Biochemist: The target is a SprT domain-containing protein from Bacteroidota.

Target sequence: MGDTLKFKHILSKYLPDDFVPYITDLIIQSDVKFKIVAPRRTKLGDFKAKGNESNKSQITINGDLNPYAFLITTLHELAHLYTFNKYKYKVRPHGKEWKREFSILLNPILIHDALPNELKFALEKSIQNLKASSCSDIHLSRVLKKYDPSKRTVSLEELDENTPFTINKKTYLKGKLRRTRYLCKEMSSGKSYLIHALAEVNKLE

Starting nanobody, numbered sequentially: EVQLVESGGGLVQAGGSLRLSCVASGITSKNKIRAWYRQPPGNERDWVATISTSFSSYADSVKGRFTVSRDNAKNTLYLQMNSLEPEDTATYYCWDFFAQIWGQGTLVTVSS

Modelled complex:
Amino acid sequence: MGDTLKFKHILSKYLPDDFVPYITDLIIQSDVKFKIVAPRRTKLGDFKAKGNESNKSQITINGDLNPYAFLITTLHELAHLYTFNKYKYKVRPHGKEWKREFSILLNPILIHDALPNELKFALEKSIQNLKASSCSDIHLSRVLKKYDPSKRTVSLEELDENTPFTINKKTYLKGKLRRTRYLCKEMSSGKSYLIHALAEVNKLE
Amino acid sequence: EVQLVESGGGLVQAGGSLRLSCVASGITSKNKIRAWYRQPPGNERDWVATISTSFSSYADSVKGRFTVSRDNAKNTLYLQMNSLEPEDTATYYCWDFFAQIWGQGTLVTVSS
Repeated sequence: MGDTLKFKHILSKYLPDDFVPYITDLIIQSDVKFKIVAPRRTKLGDFKAKGNESNKSQITINGDLNPYAFLITTLHELAHLYTFNKYKYKVRPHGKEWKREFSILLNPILIHDALPNELKFALEKSIQNLKASSCSDIHLSRVLKKYDPSKRTVSLEELDENTPFTINKKTYLKGKLRRTRYLCKEMSSGKSYLIHALAEVNKLE
Repeated sequence: EVQLVESGGGLVQAGGSLRLSCVASGITSKNKIRAWYRQPPGNERDWVATISTSFSSYADSVKGRFTVSRDNAKNTLYLQMNSLEPEDTATYYCWDFFAQIWGQGTLVTVSS
């Protein structure tokens, strides 16, 4: 019970809120080692089956994914886990068994009101096109990318005074310059910080 | 050994109601997620509803008419079906996500 609450709290930082309970239950009931890791360029998630070196299977997911990409990547790796738990190595990694598991896992989110319609349609299309190879669907990837945070990175000095901005998901209000740094007030804490004039920040819109 | 047994199917007139049960045996507190599927005559199995500890979701064709619920003390999953239509005629199956098994099914026939 306590571990479940802690895990839900962690996942709420990465998943759309409405799907946190579903994903939490899927992970906890499987007893998988679930890790959120630093971003990798070659893969968004990974499944490693238990074996001689470990008594638990492991899933790793890149920590920089937007919430919907995180959700879909996690379900992709969970499909590998559930397929492995039932069939071990007797089936192909992306064969019909994996496709069935992935469809079963996706059903409750595809129809859910909290899933944006454009993403629902892209996912449905992607499921119809699933082959033995990887799920590299460019249309789905394009739609998912729309949910990335706005890429309005600018240097802090380019903003007007009293303009709100974010760094590392914290919101600041730009104040006056002091030599090479601006005195900025963090809005949630009320504390002030000196932030370098050339720091890359996200302009709030 | 995990077993799922569905019951509560039968013949009902359009507009009527039925409540299906899926009793699970041989399971533990780890079996948190279950689902209802249905297979219309001559067709593939279609997803109906999924429930976990605090999450539920429904296929569009049954939303507002069907309600999934569970009684963990009895290891039983329920499907309350209201405002039944002839298109709801199918064999209804219970699926357990942890055990990865189906029940034997219970037939629901909705007459016009």

Structural biologist: All structures and binding outcomes here are computed predictions, not assay results.

Biochemist: Can you tell me how binding shifts, if at all, with Y to R at position 58?

Structural biologist: It shifts upward in the prediction, making this the best design so far. Both side chains only graze target I111 from CDR2, and binder K63 loses its hydrogen bond to that residue's backbone, so the contacts don't explain the gain.

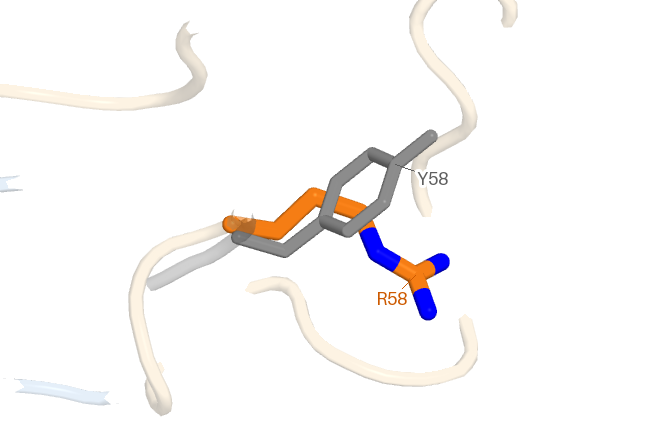
Y to R at position 58, with the old side chain gray and the new one orange; target residues, otherwise blue, are too distant to appear. Only one of the repeated predictions is pictured each time, with dashes for its possible hydrogen bonds; the description keeps to bonds found in a majority of the models.

Biochemist: Is binding impaired by K to L at position 32 together with S to L at position 57?

Structural biologist: Yes, predicted binding is impaired, and neither is kept. In CDR1, L32 retains the backbone hydrogen bond to target Q29 but rests against that residue instead of target D25 and I28. In CDR2, L57 still touches target P108 but lacks the hydroxyl that bonded to its backbone. Hydrogen bonding to target D25 also moves from binder T53 to S54. Either mutation could be responsible.

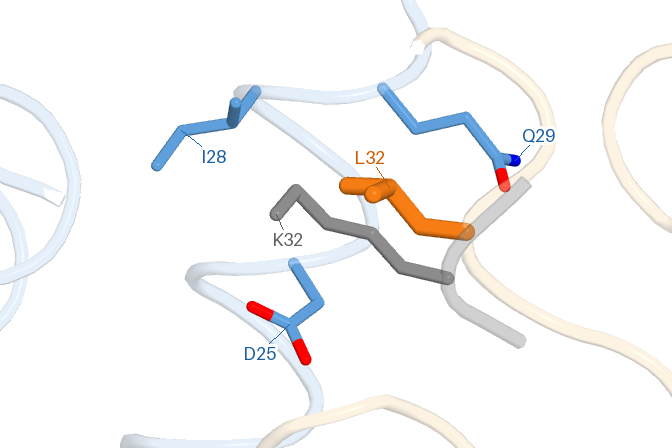
K to L at position 32, with target D25, I28 and Q29.

Biochemist: Does binding survive T to L at position 50 and Q to D at position 100 intact?

Structural biologist: No, it is predicted to weaken sharply, so both are dropped. In CDR2, L50 adds target Y22 to threonine's contact with P108. In CDR3, D100 forms a salt bridge with target K86, which glutamine only brushes. However, binder Y37 loses its hydrogen bond to target N107, so the new contacts may come at the expense of the surrounding fit.

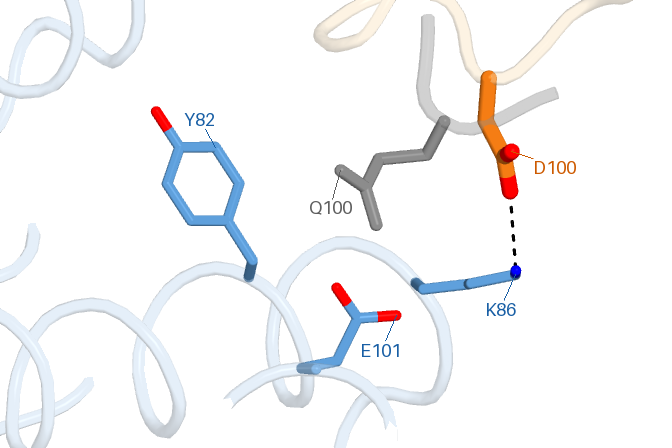
Q to D at position 100, with target Y82, K86 and E101.

Biochemist: Is F to L at position 97 neutral as far as binding goes?

Structural biologist: No, it's predicted to be detrimental and is set aside. This CDR3 residue keeps target L26 and L105 but trades I104 for Y82, and the bond from binder Y37 to target N107 disappears. Leucine may settle differently against these helical residues and disturb its neighbours.

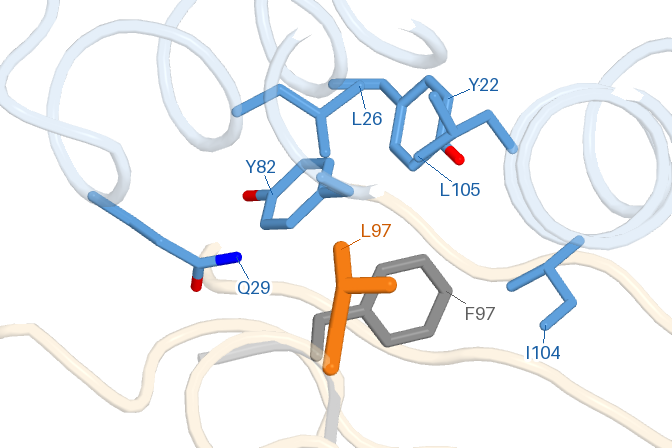
F to L at position 97, with target L26, Y82, I104 and L105.

Biochemist: How does binding shift, if at all, with F to L at position 55?

Structural biologist: Steeply downward in the prediction, so F55 stays. Its ring extends from CDR2 to lie against target F19, Y22, P108 and H112. The leucine variant cannot be placed reliably on the target. A smaller, branched side chain probably cannot replace a flat ring in this largely aromatic patch.

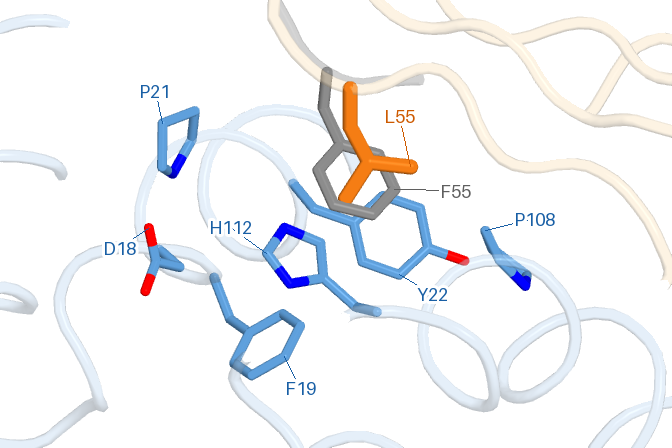
F to L at position 55, with target F19, Y22, P108 and H112.

Biochemist: Does F to Y at position 55 impair binding?

Structural biologist: Yes, modelled binding is impaired, and the mutation is discarded. Tyrosine keeps target Y22 and H112 and hydrogen bonds to the backbone of P108, but loses the packing against F19 and P108. Binder T53 also loses a hydrogen bond to target D25, and binder K63 its salt bridge to target D113. Accommodating the hydroxyl may displace the loop.

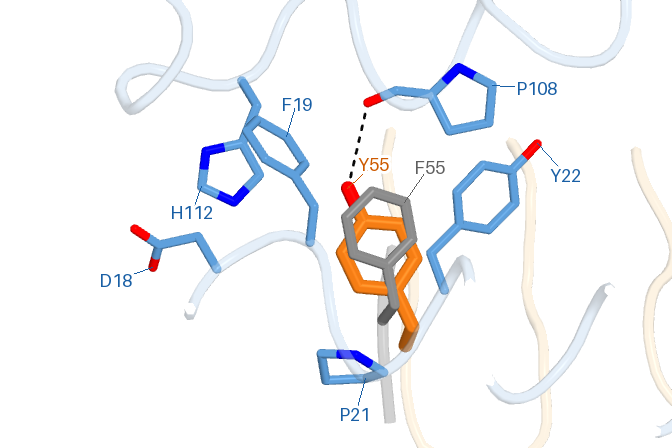
F to Y at position 55, with target F19, Y22, P108 and H112.

Biochemist: Does binding stay intact with F to Y at position 55 plus R to Y at position 58?

Structural biologist: No, it's expected to weaken greatly, and neither is adopted. Of phenylalanine's partners, Y55 holds only target Y22, and the salt bridge from binder K63 to target D113 is lost again. The larger drop than in the previous step supports keeping binder R58, although both residues there merely skim target I111.

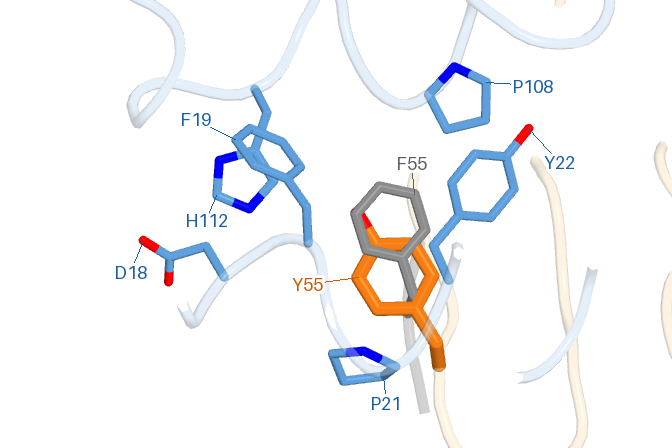
F to Y at position 55 in the paired variant, with target F19, Y22, P108 and H112.

Biochemist: Is S to N at position 52 a neutral change for binding?

Structural biologist: No, it's computed to be highly detrimental and is rejected. This CDR2 serine sits against target D25 and hydrogen bonds to it, while the asparagine variant has no dependable placement. Its longer amide may not fit where a short hydroxyl reaches the carboxylate.

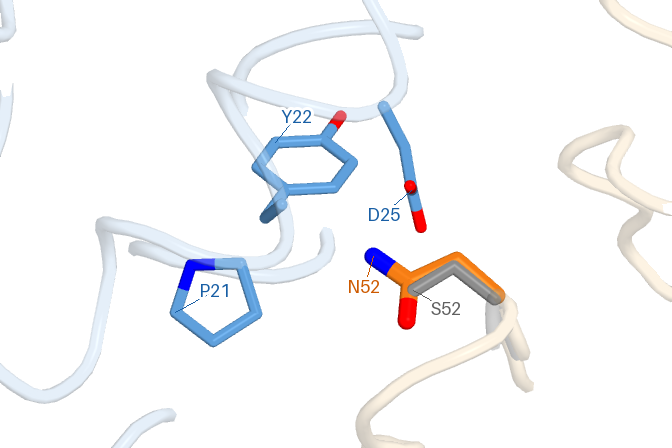
S to N at position 52, laid onto the earlier design's pose, with target P21, Y22 and D25.

Biochemist: Could you tell me how binding shifts with T to S at position 50 and Q to R at position 100?

Structural biologist: Predicted binding shifts far downward, so both are left behind. Serine removes a methyl group from the residue touching target P108, and arginine puts a long, positive side chain where glutamine lightly meets target Y82, K86 and E101. With no trustworthy bound structure and both changed together, the cause stays open.

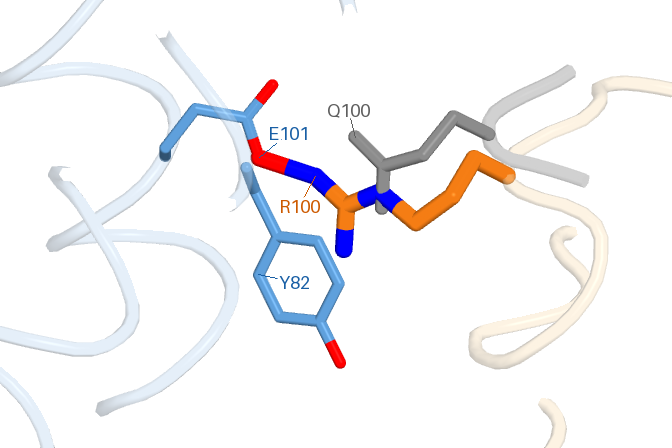
Q to R at position 100, with target Y82 and E101.

Biochemist: Is binding impaired by S to D at position 57?

Structural biologist: Yes, severely in the prediction, so S57 remains. Serine nestles against target P108 and hydrogen bonds to its backbone. The variant's binding arrangement is uncertain, but a charged aspartate cannot donate that bond and is probably costly to bury beside proline.

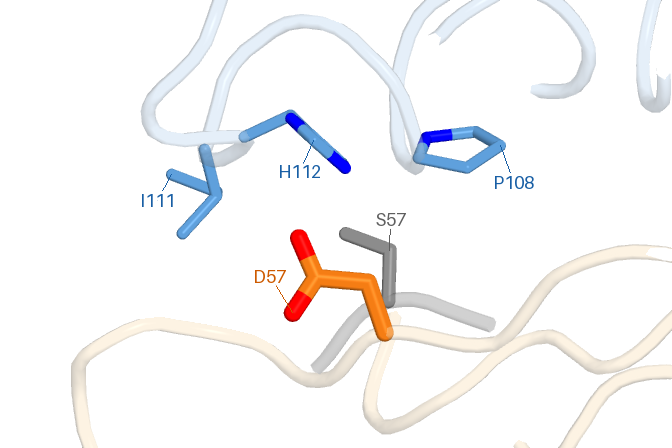
S to D at position 57, laid onto the earlier design's pose, with target P108, I111 and H112.

Biochemist: Does binding survive S to T at position 52 intact?

Structural biologist: Yes, and it's predicted to improve, so T52 joins R58 in the best design so far. Threonine preserves serine's hydrogen bond and contact with target D25 while also reaching target Y22, plausibly through its extra methyl group. Binder S54 now bonds to target D25 as binder T53 gives up its side-chain bond there, and binder Q100 bonds to the backbone of target Y82.

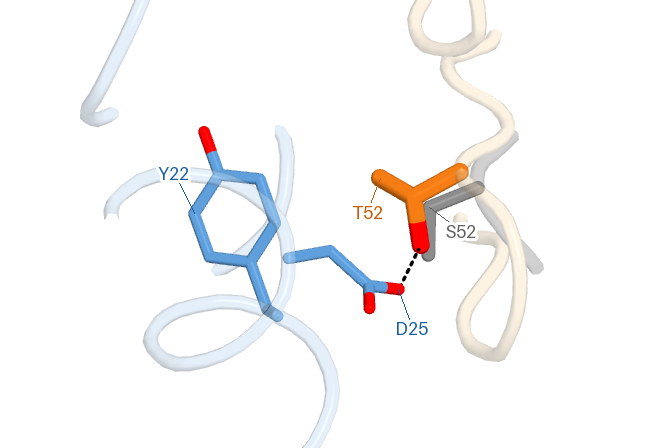
S to T at position 52, with target Y22 and D25.

Biochemist: On that background, is F to L at position 55 neutral for binding?

Structural biologist: No, the prediction is again strongly detrimental, and phenylalanine is retained. Here the ring contacts target F19, P21, Y22 and H112, whereas the leucine variant finds no convincing position. Binder T52 apparently doesn't relieve the need for the ring.

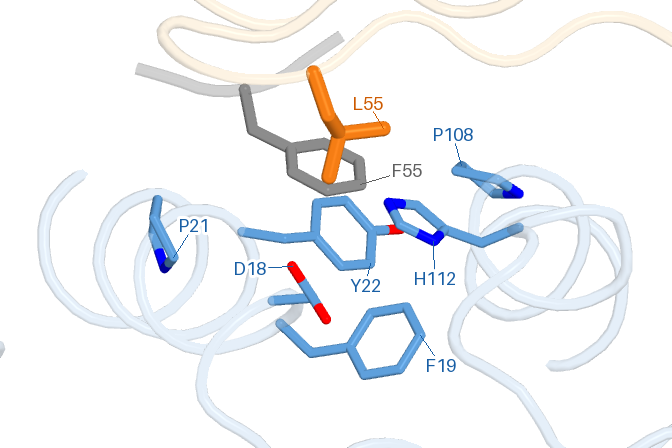
F to L at position 55 in the binder carrying T52, with target F19, P21, Y22 and H112.

Biochemist: Which way, if any, does binding shift with T to P at position 53 and F to Q at position 97?

Structural biologist: Upward, by prediction, and both enter the best design so far. Proline, which has no backbone NH, leans against target D25 in place of threonine's backbone hydrogen bond. Binder Q97 leaves target L26, I104 and L105 for Y82. Binder K30 gains contact with target D31, and binder K32 with target Q29, while binder I33 loses a backbone bond to Q29 and binder F98 loses contact with it. Proline may steady CDR2, or glutamine may suit the surface near target Y82, but this step cannot separate them.

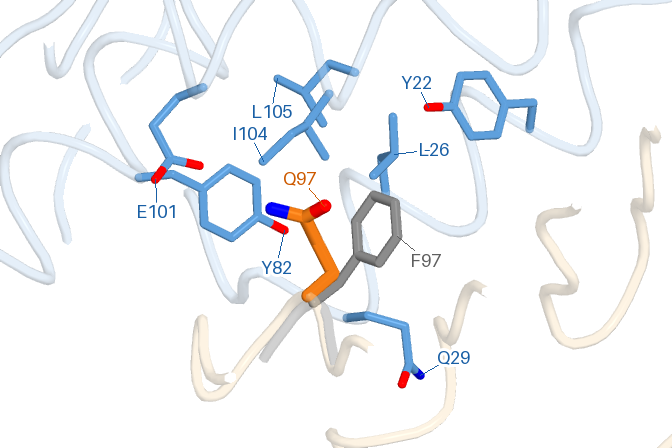
F to Q at position 97, with target L26, Y82, I104 and L105.

Biochemist: Is binding impaired by S to D at position 29?

Structural biologist: No, predicted binding is roughly preserved, and serine stays. Aspartate turns a glancing CDR1 contact with target Q29 into a backbone hydrogen bond. That bond doesn't use the new carboxylate, which may be why little changes.

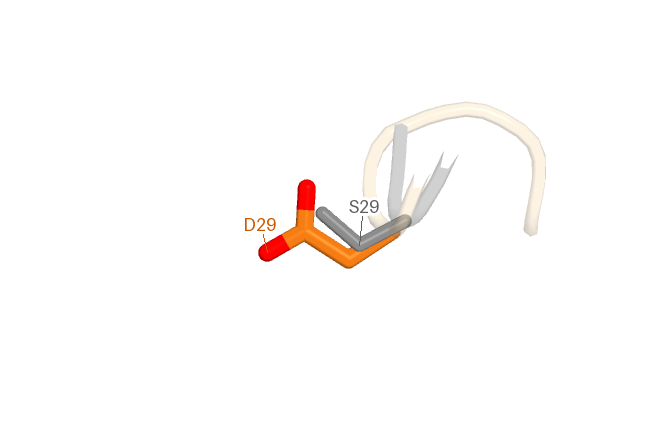
S to D at position 29, with no target residue near enough to draw.

Biochemist: Does binding come through T to Y at position 50 and P to N at position 53 intact?

Structural biologist: No, computed binding weakens greatly, and neither carries forward. Binder Y50 reaches target Y22 as well as P108, and binder N53 replaces proline's packing with a backbone hydrogen bond to target D25. Other contacts appear, including binder Q97 bonding to target E101, but binder K30 and K32 lose their hold on target D31 and Q29, respectively. The bulky ring or a looser CDR2 could be shifting the nanobody.

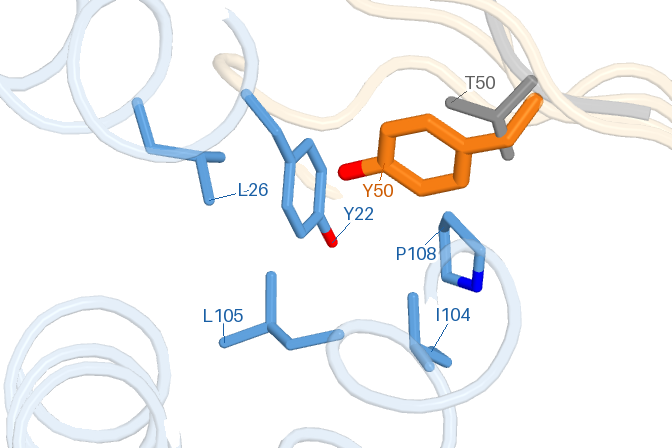
T to Y at position 50, with target Y22, L26 and P108.

Biochemist: Is K to R at position 30 neutral as far as binding goes?

Structural biologist: Yes, about neutral in the prediction, so lysine remains. Both CDR1 residues bond to the backbone of target I28 and touch target D31. Arginine adds a salt bridge with D31, perhaps offset by the cost of shedding water.

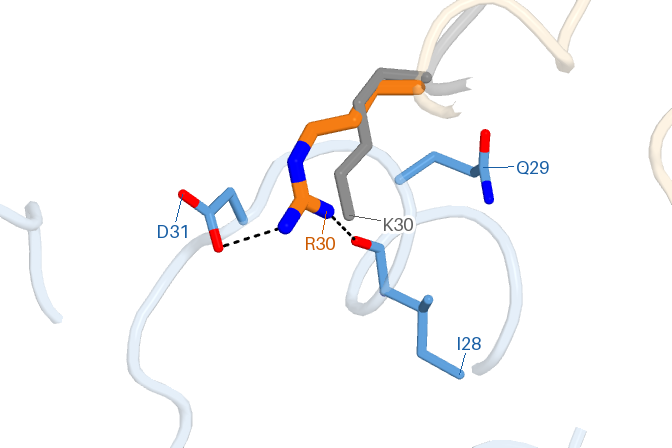
K to R at position 30, with target I28, Q29 and D31.

Biochemist: Can you say how binding shifts, if at all, with T to M at position 50?

Structural biologist: It's predicted to shift downward, so threonine is kept. Methionine retains target P108 and adds Y22, and binder F55 gains target F19, but binder T52 loses its own contact with Y22. The longer side chain may be crowding out a useful neighbour.

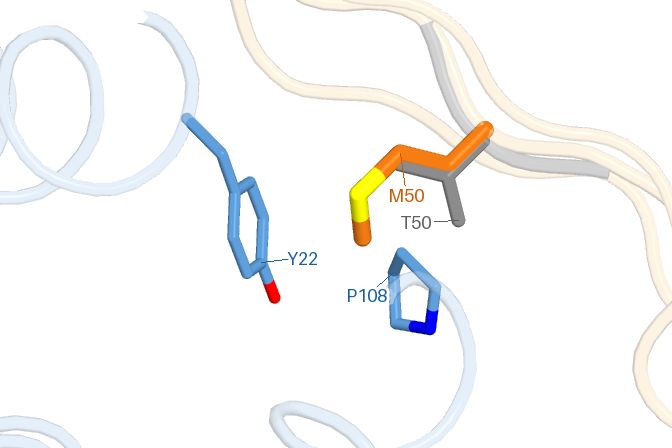
T to M at position 50, with target Y22 and P108.

Biochemist: Which design is best overall?

Structural biologist: The one combining Y to R at position 58, S to T at position 52, T to P at position 53 and F to Q at position 97. Its predicted binding is far better than the starting nanobody's, and its interface is modelled with confidence.

Final sequence: EVQLVESGGGLVQAGGSLRLSCVASGITSKNKIRAWYRQPPGNERDWVATITPSFSSRADSVKGRFTVSRDNAKNTLYLQMNSLEPEDTATYYCWDQFAQIWGQGTLVTVSS

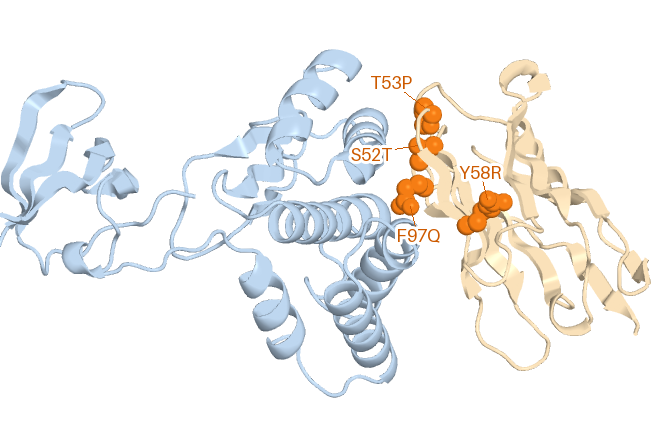
The whole final complex, with the target pale blue, the binder pale orange and the side chains that differ from the start as orange spheres.

Biochemist: What does this target want from a binder?

Structural biologist: The predictions favor a CDR2 fitted closely to the target helices bearing Y22, D25 and P108. On the binder, that means phenylalanine at 55 for the aromatic patch, compact threonines at 50 and 52, and a small hydrogen bond donor at 57. The hydroxyls of T52 and S54 engage target D25. Binder R58 is favored for unclear reasons, and P53 and Q97 are supported only as a pair.

Around this core, CDR1 meets target Q29 and CDR3 meets target Y82 and I104. Framework residues Y37, W47 and D60, which no step varies, supply a hydrogen bond to target N107, an aromatic surface for target P108 and I111, and a salt bridge to target K120.

On the binder, the predictions argue against leucine or tyrosine at 55, asparagine at 52, aspartate at 57 and leucine at 97. They also discourage extra bulk at 50, though only methionine is tried alone there. They favor preserving the existing fit over adding a contact that costs a neighbour its own.